Edits to a nanobody designed against a Microbulbifer DUF6795 protein

The target is a DUF6795 domain-containing protein from Microbulbifer, and the sequence used may be a single domain of it. The site is mostly a face of β-strands, with adjoining loops. All structures and changes in binding come from computational prediction, and none is measured experimentally.

Target sequence: MAFLNPLKACTFSEMKIRLTLNGEPAAGAKVIRTIDWKDEQVDFFTSDEDGNIDLPAKFESSFTQALPVEFISSQSINVEYKNNNYLIWIYAKRNPGENSEMNGNPINLTCELSDEPKTERKFKSAVKTSCKFI

Starting nanobody: QVQLVETGGGLVQAGGSLRLSCATSGFTFSYYRMGWYRQAPGKERELVASIGIFGKLRYADSVKGRFTISRDNAKNTISLEMNSLKPDDTAVYYCNIKLPTVTREDNWGQGTQVTVSS

Residues are numbered sequentially along each chain, without an antibody numbering scheme. At the start, binder Y31 and F54 lie on a largely nonpolar patch around target I90. Binder R33, K56 and R58 engage the charged stretch from target D36 to E40, while CDR3 reaches target I32, F44, N78 and their neighbours. Each variant is made from, and compared with, the best design so far, called the template.

1. F54I+R104L is predicted to weaken binding. In the template, F54 of CDR2 covers target S74, I90, Y91 and A92, and R104 of CDR3 rests against target F44. The variant has no reliable placement on the target, so its contacts cannot be read. Isoleucine may be a poor substitute for the broad, flat ring, but the two edits cannot be separated.

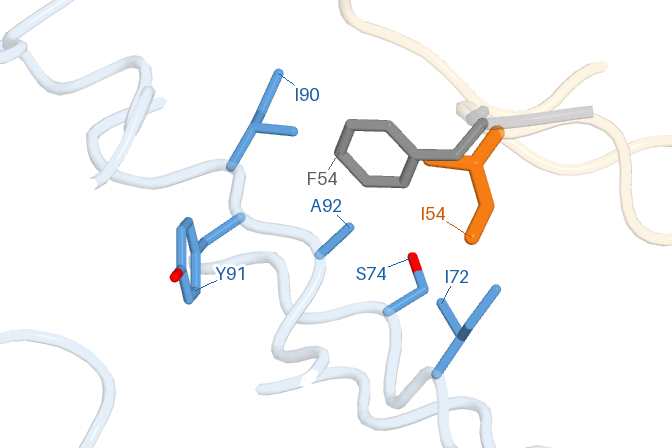
Binder edit F54I near target S74, I90, Y91 and A92, with the old side chain in gray, the new one in orange and target residues in blue. Dashes in these pictures mark polar contacts in a single prediction; the text counts only contacts that most of the models share.

2. With Y31Q+F54N, computed binding goes down. Y31 of CDR1 lies against target L87, I90 and K128, so both edits replace a ring beside I90 with a polar amide. Losing that nonpolar cover is a plausible cause, although the resulting complex is too uncertain to show it.

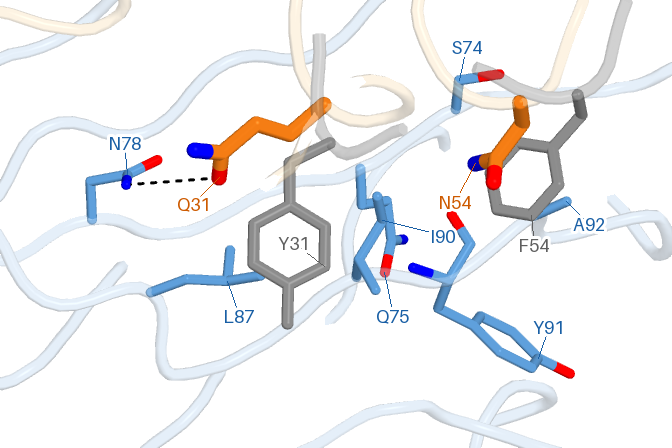
Binder edits Y31Q and F54N near target S74, L87, I90, Y91 and A92.

3. Y32Q+V102Q ranks far lower. Binder Y32 only grazes target N78, whereas V102 sits among target K30, I32 and E80. Glutamine may fit that spot less well than compact valine, but no dependable binding mode emerges to test the idea.

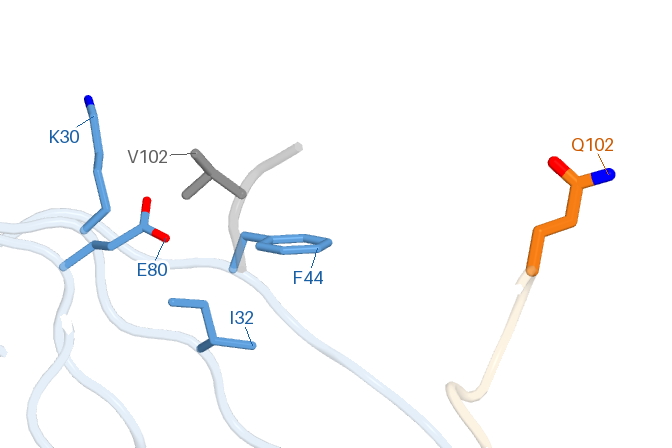
Binder edit V102Q near target K30, I32, F44 and E80, with the variant laid onto the template's pose.

4. T103V+R104L is expected to enhance affinity greatly, and becomes the template. Binder T103 has no lasting target contact, but V103 nestles against target E80, N83 and N84 and forms a backbone hydrogen bond with E80. L104 gives up the arginine's contact with target F44, and the pose shifts. Binder R33 gains a hydrogen bond to target T34, and R58 reaches target D39. Binder P100 leaves target N78 and N85 for V42 and F44, while V102 loses target K30. The gain may reflect this reseating of CDR3, and cannot be assigned to either edit alone.

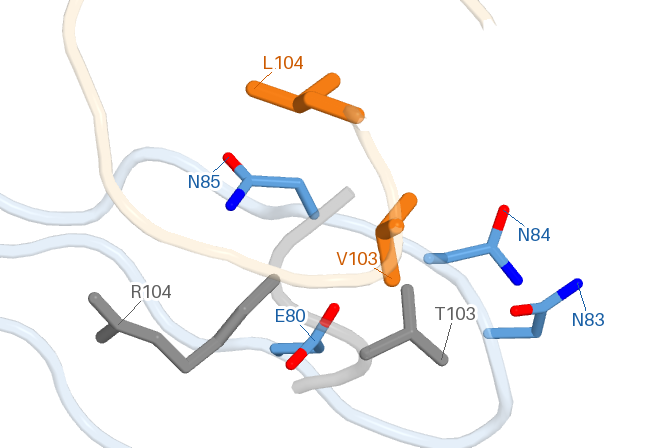
Binder edits T103V and R104L near target E80, N83, N84 and N85, with the old binder laid onto the new pose.

5. L99G+P100W is predicted to weaken binding. Binder L99 lies against target I32 and N78, while glycine only brushes I32. W100 trades the proline's place on target V42 and F44 for contact and a backbone hydrogen bond with N85. Binder L104 also takes over target N83 and N84 from V103. The loop appears to rearrange, with the new contacts failing to repay the lost nonpolar ones.

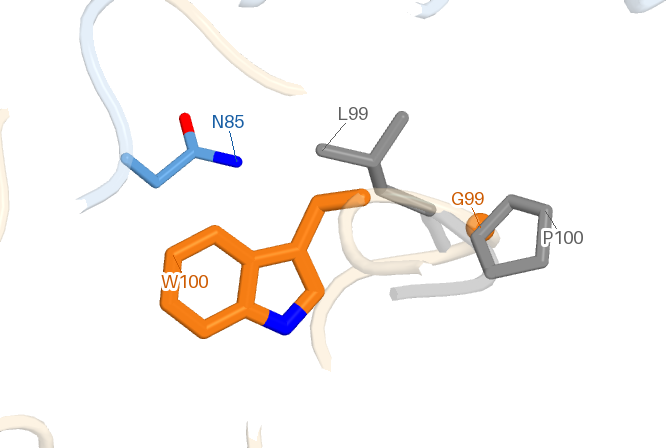
Binder edits L99G and P100W near target N85, with the old binder laid onto the new pose.

6. Computed binding falls sharply with F54I+P100A. Of the phenylalanine's four target partners, I54 keeps only S74, and A100 holds target F44 but loses V42. Binder R33 also loses its hydrogen bond to target T34, and L99 leaves target I32 and N78. Shrinking both side chains seems to loosen the interface beyond the edited positions.

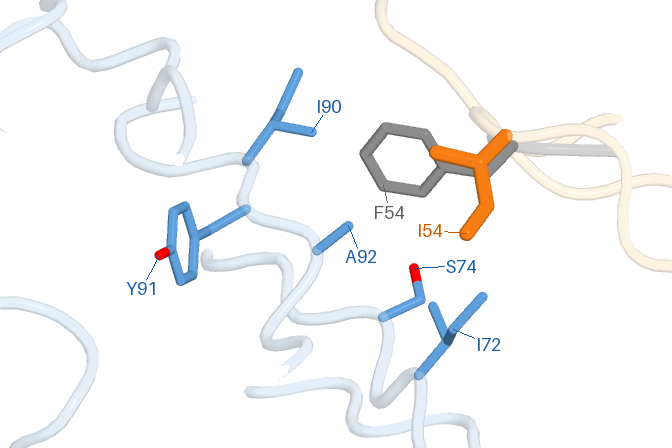
Binder edit F54I near target I72, S74, I90, Y91 and A92.

7. F54I+V102L is expected to reduce affinity greatly. I54 reaches target S74 and A92 but misses I90 and Y91, while L102, like the valine, only skims target E80. Binder R33 and L99 lose the same contacts as in variant 6. The shared F54I is the likelier cause, since a branched chain covers less of the patch than a ring.

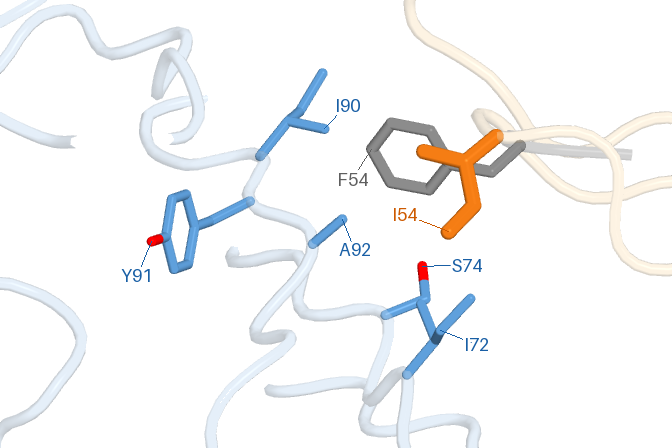
Binder edit F54I beside target S74, I90, Y91 and A92.

8. R33L+F54Y ranks much lower. R33 of CDR1 forms a salt bridge with target E40 and a hydrogen bond with T34. Leucine can make neither and stays at the fringe of target D36 and E40. Y54 keeps target I90, Y91 and A92 but loses S74, and binder L99 and V103 lose side-on contact with target N78 and E80, respectively. Removing a positive charge beside two acids is probably costly, though the tyrosine may contribute.

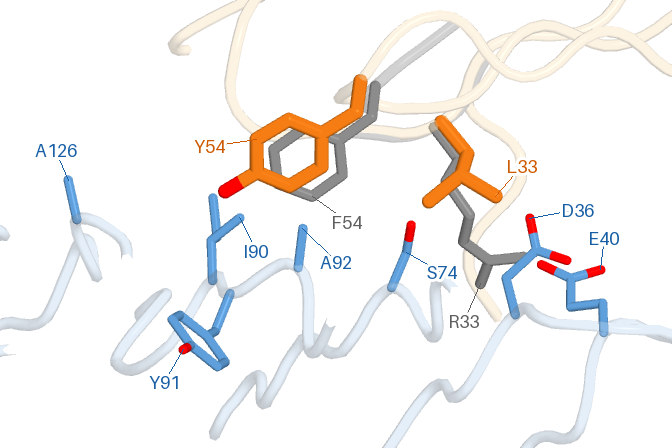
Binder edits R33L and F54Y near target D36, E40, S74, I90, Y91 and A92.

9. Y32Q+P100R is predicted to weaken binding severely. In this template, binder Y32 hydrogen-bonds to target N85, and P100 sits on target V42 and F44. The variant finds no convincing position. Glutamine may be too short to keep the bond, and a flexible, charged arginine is an unlikely match for two nonpolar residues.

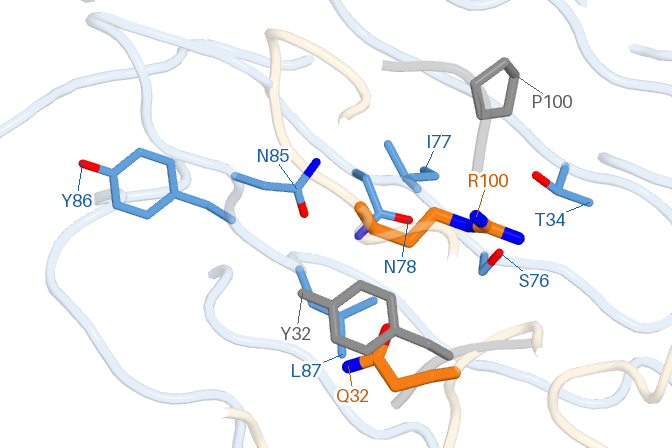
Binder edits Y32Q and P100R near target T34, N78, N85 and L87, with the variant laid onto the template's pose.

10. For R58K+K98R, computed binding goes down steeply. R58 of CDR2 pairs with target D36, hydrogen-bonds to the backbone of K38 and leans on D39, while K98 of CDR3 pairs with target E40. Both charges survive, yet the complex cannot be modelled reliably. Geometry probably matters as well as charge, since lysine lacks arginine's planar array of hydrogen-bond donors and arginine needs more room.

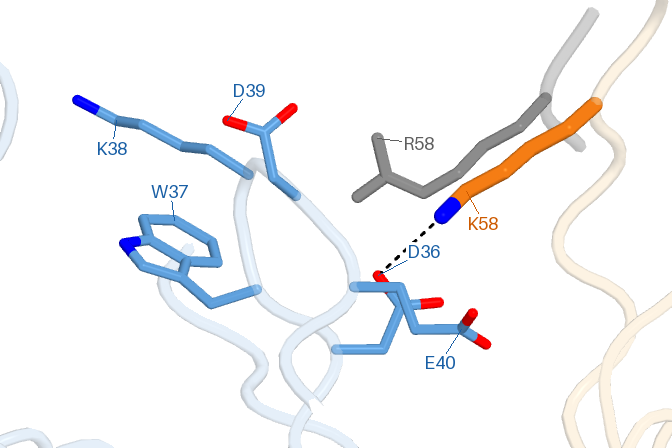
Binder edits R58K and K98R, showing R58K near target D36, W37, K38, D39 and E40.

11. K98Y+L99S is expected to reduce affinity substantially. The edits remove the charge that pairs with target E40 and the nonpolar chain lying on target I32 and N78. Either loss could matter, and the variant's placement is too doubtful to distinguish them.

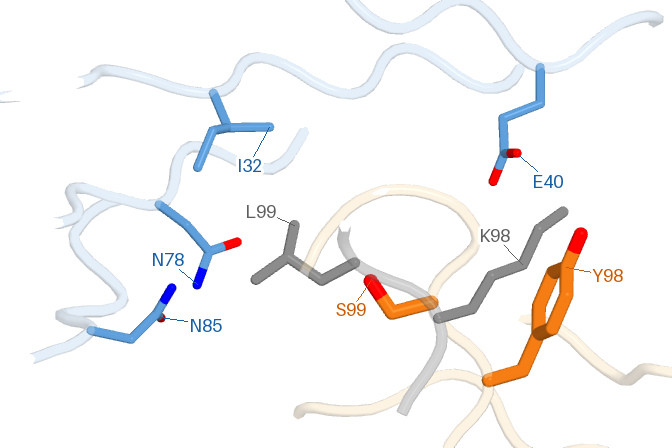
Binder edits K98Y and L99S near target I32, E40, N78 and N85.

12. F54Y+V102R ranks well below the template, by a large margin. Y54 again loses target S74, and R102 makes no stable contact where valine grazes target E80. Binder P100 gains target I32, but L99 loses I32 and N78, and R33 loses its bond to target T34. Together with variant 8, this suggests that the added hydroxyl fits poorly, although F54Y never appears alone.

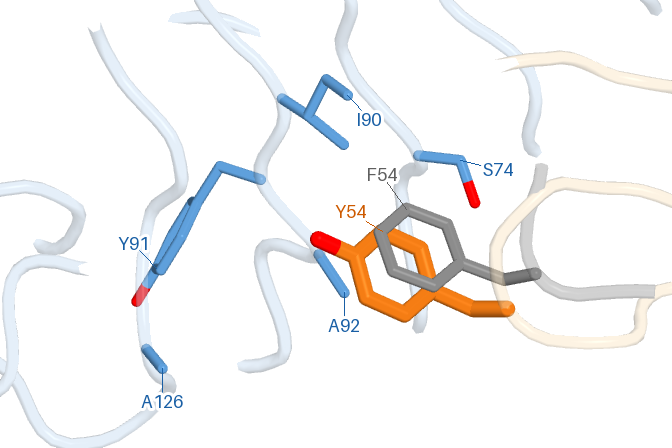
Binder edit F54Y near target S74, I90, Y91, A92 and A126.

13. Y31L+K98T is predicted to weaken binding greatly. Binder Y31 spans target L87, I90, P117 and K128, and leucine offers less surface there. Threonine cannot replace the salt bridge from binder K98 to target E40. These explanations remain tentative because the variant settles into no clear orientation.

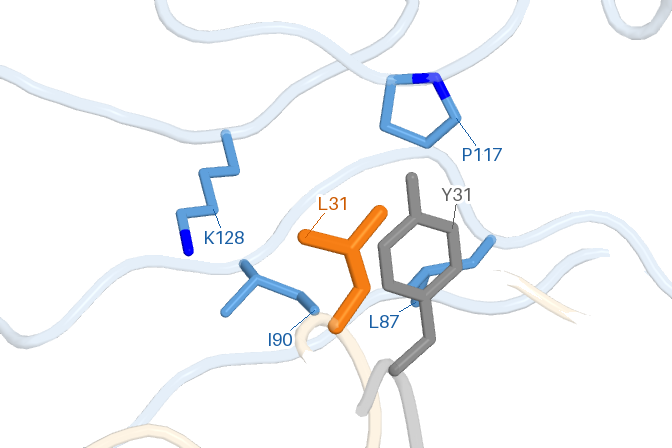
Binder edit Y31L near target L87, I90, P117 and K128.

14. With Y31D+V102T, computed binding goes up, and both edits enter the template. D31 loses target P117 but stays against L87, I90 and K128, and adds a salt bridge to K128. T102 brushes target E80 just as valine does. The new charge pair is the likeliest source of the gain, and is something neither glutamine nor leucine could supply at position 31. A contribution from T102 is not excluded.

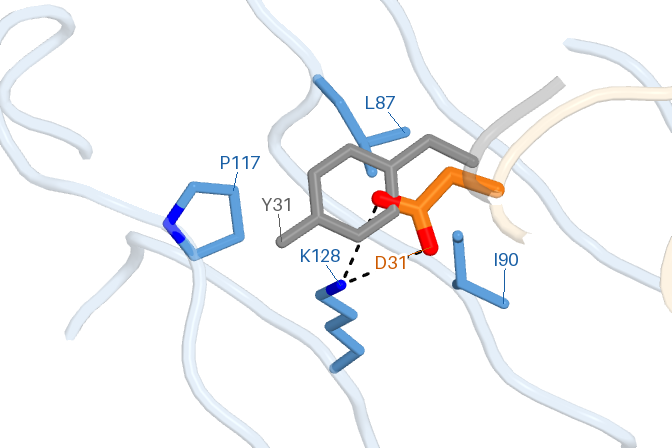
Binder edit Y31D near target L87, I90, P117 and K128.

15. L99H+P100W is expected to reduce affinity markedly. Binder L99 now rests on target N78, and P100 remains on target V42 and F44. Two bulky rings may crowd this part of CDR3, and removing proline frees its backbone, but the model offers no trustworthy complex to confirm either effect.

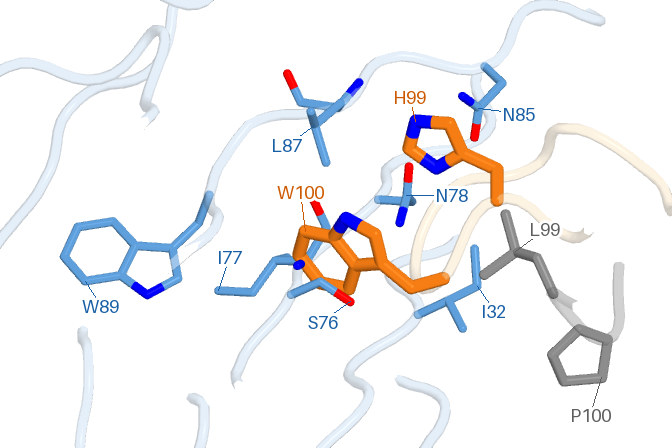
Binder edits L99H and P100W near target I32, N78, N85 and L87, with the variant laid onto the template's pose.

16. K98H+P100F ranks far lower. H98 keeps a hydrogen bond to target E40 in place of the salt bridge, F100 still contacts target V42 and F44, and binder T102 gains a backbone hydrogen bond with target E80. The contacts change little for so large a drop. Histidine's mostly neutral side chain and the loss of proline's rigidity are possible causes.

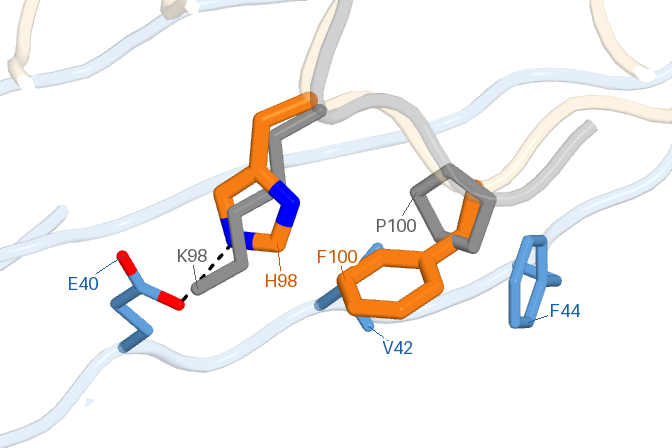
Binder edits K98H and P100F near target E40, V42 and F44.

17. L99V+T102V is predicted to weaken binding. The shorter V99 hardly reaches target N78, on which leucine rests, and the restored V102 has the same marginal contact with target E80 as threonine. Lost reach at position 99 is the visible change, though the reversion may also count.

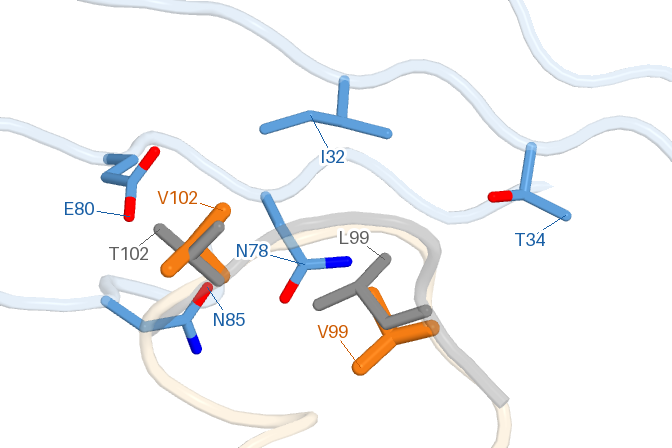
Binder edits L99V and T102V near target I32, T34, N78, E80 and N85.

The best design is variant 14, which carries Y31D+V102T+T103V+R104L. It ranks far higher than the starting nanobody, and its interface is predicted with confidence.

Final nanobody: QVQLVETGGGLVQAGGSLRLSCATSGFTFSDYRMGWYRQAPGKERELVASIGIFGKLRYADSVKGRFTISRDNAKNTISLEMNSLKPDDTAVYYCNIKLPTTVLEDNWGQGTQVTVSS

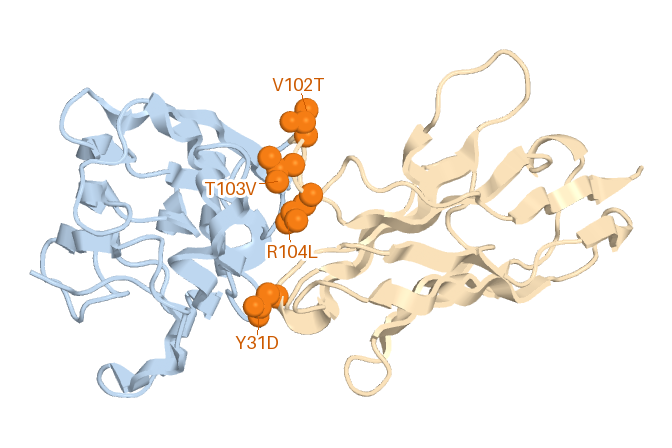
The whole final complex, with the target in pale blue, the binder in pale orange and side chains that differ from the start as orange spheres.

The predictions favor a binder that matches this target's charges and covers its nonpolar patches, although paired edits leave each position's share uncertain. On the acidic side, they favor binder R33 and K98 against target E40, and R58 against target D36 and the adjoining loop backbone. Around target I90, they favor phenylalanine at binder position 54 and an aspartate at 31 that can pair with target K128.

In CDR3, the preferred arrangement has L99 on target N78, P100 on target V42 and F44, a small residue at 102, and V103 against target E80, N83 and N84. Binder L104 and Y32 both meet target N85. The predictions argue against removing or swapping the basic residues at 33, 58 and 98, replacing F54 even with tyrosine, shortening L99, exchanging P100, or placing a long side chain at 102.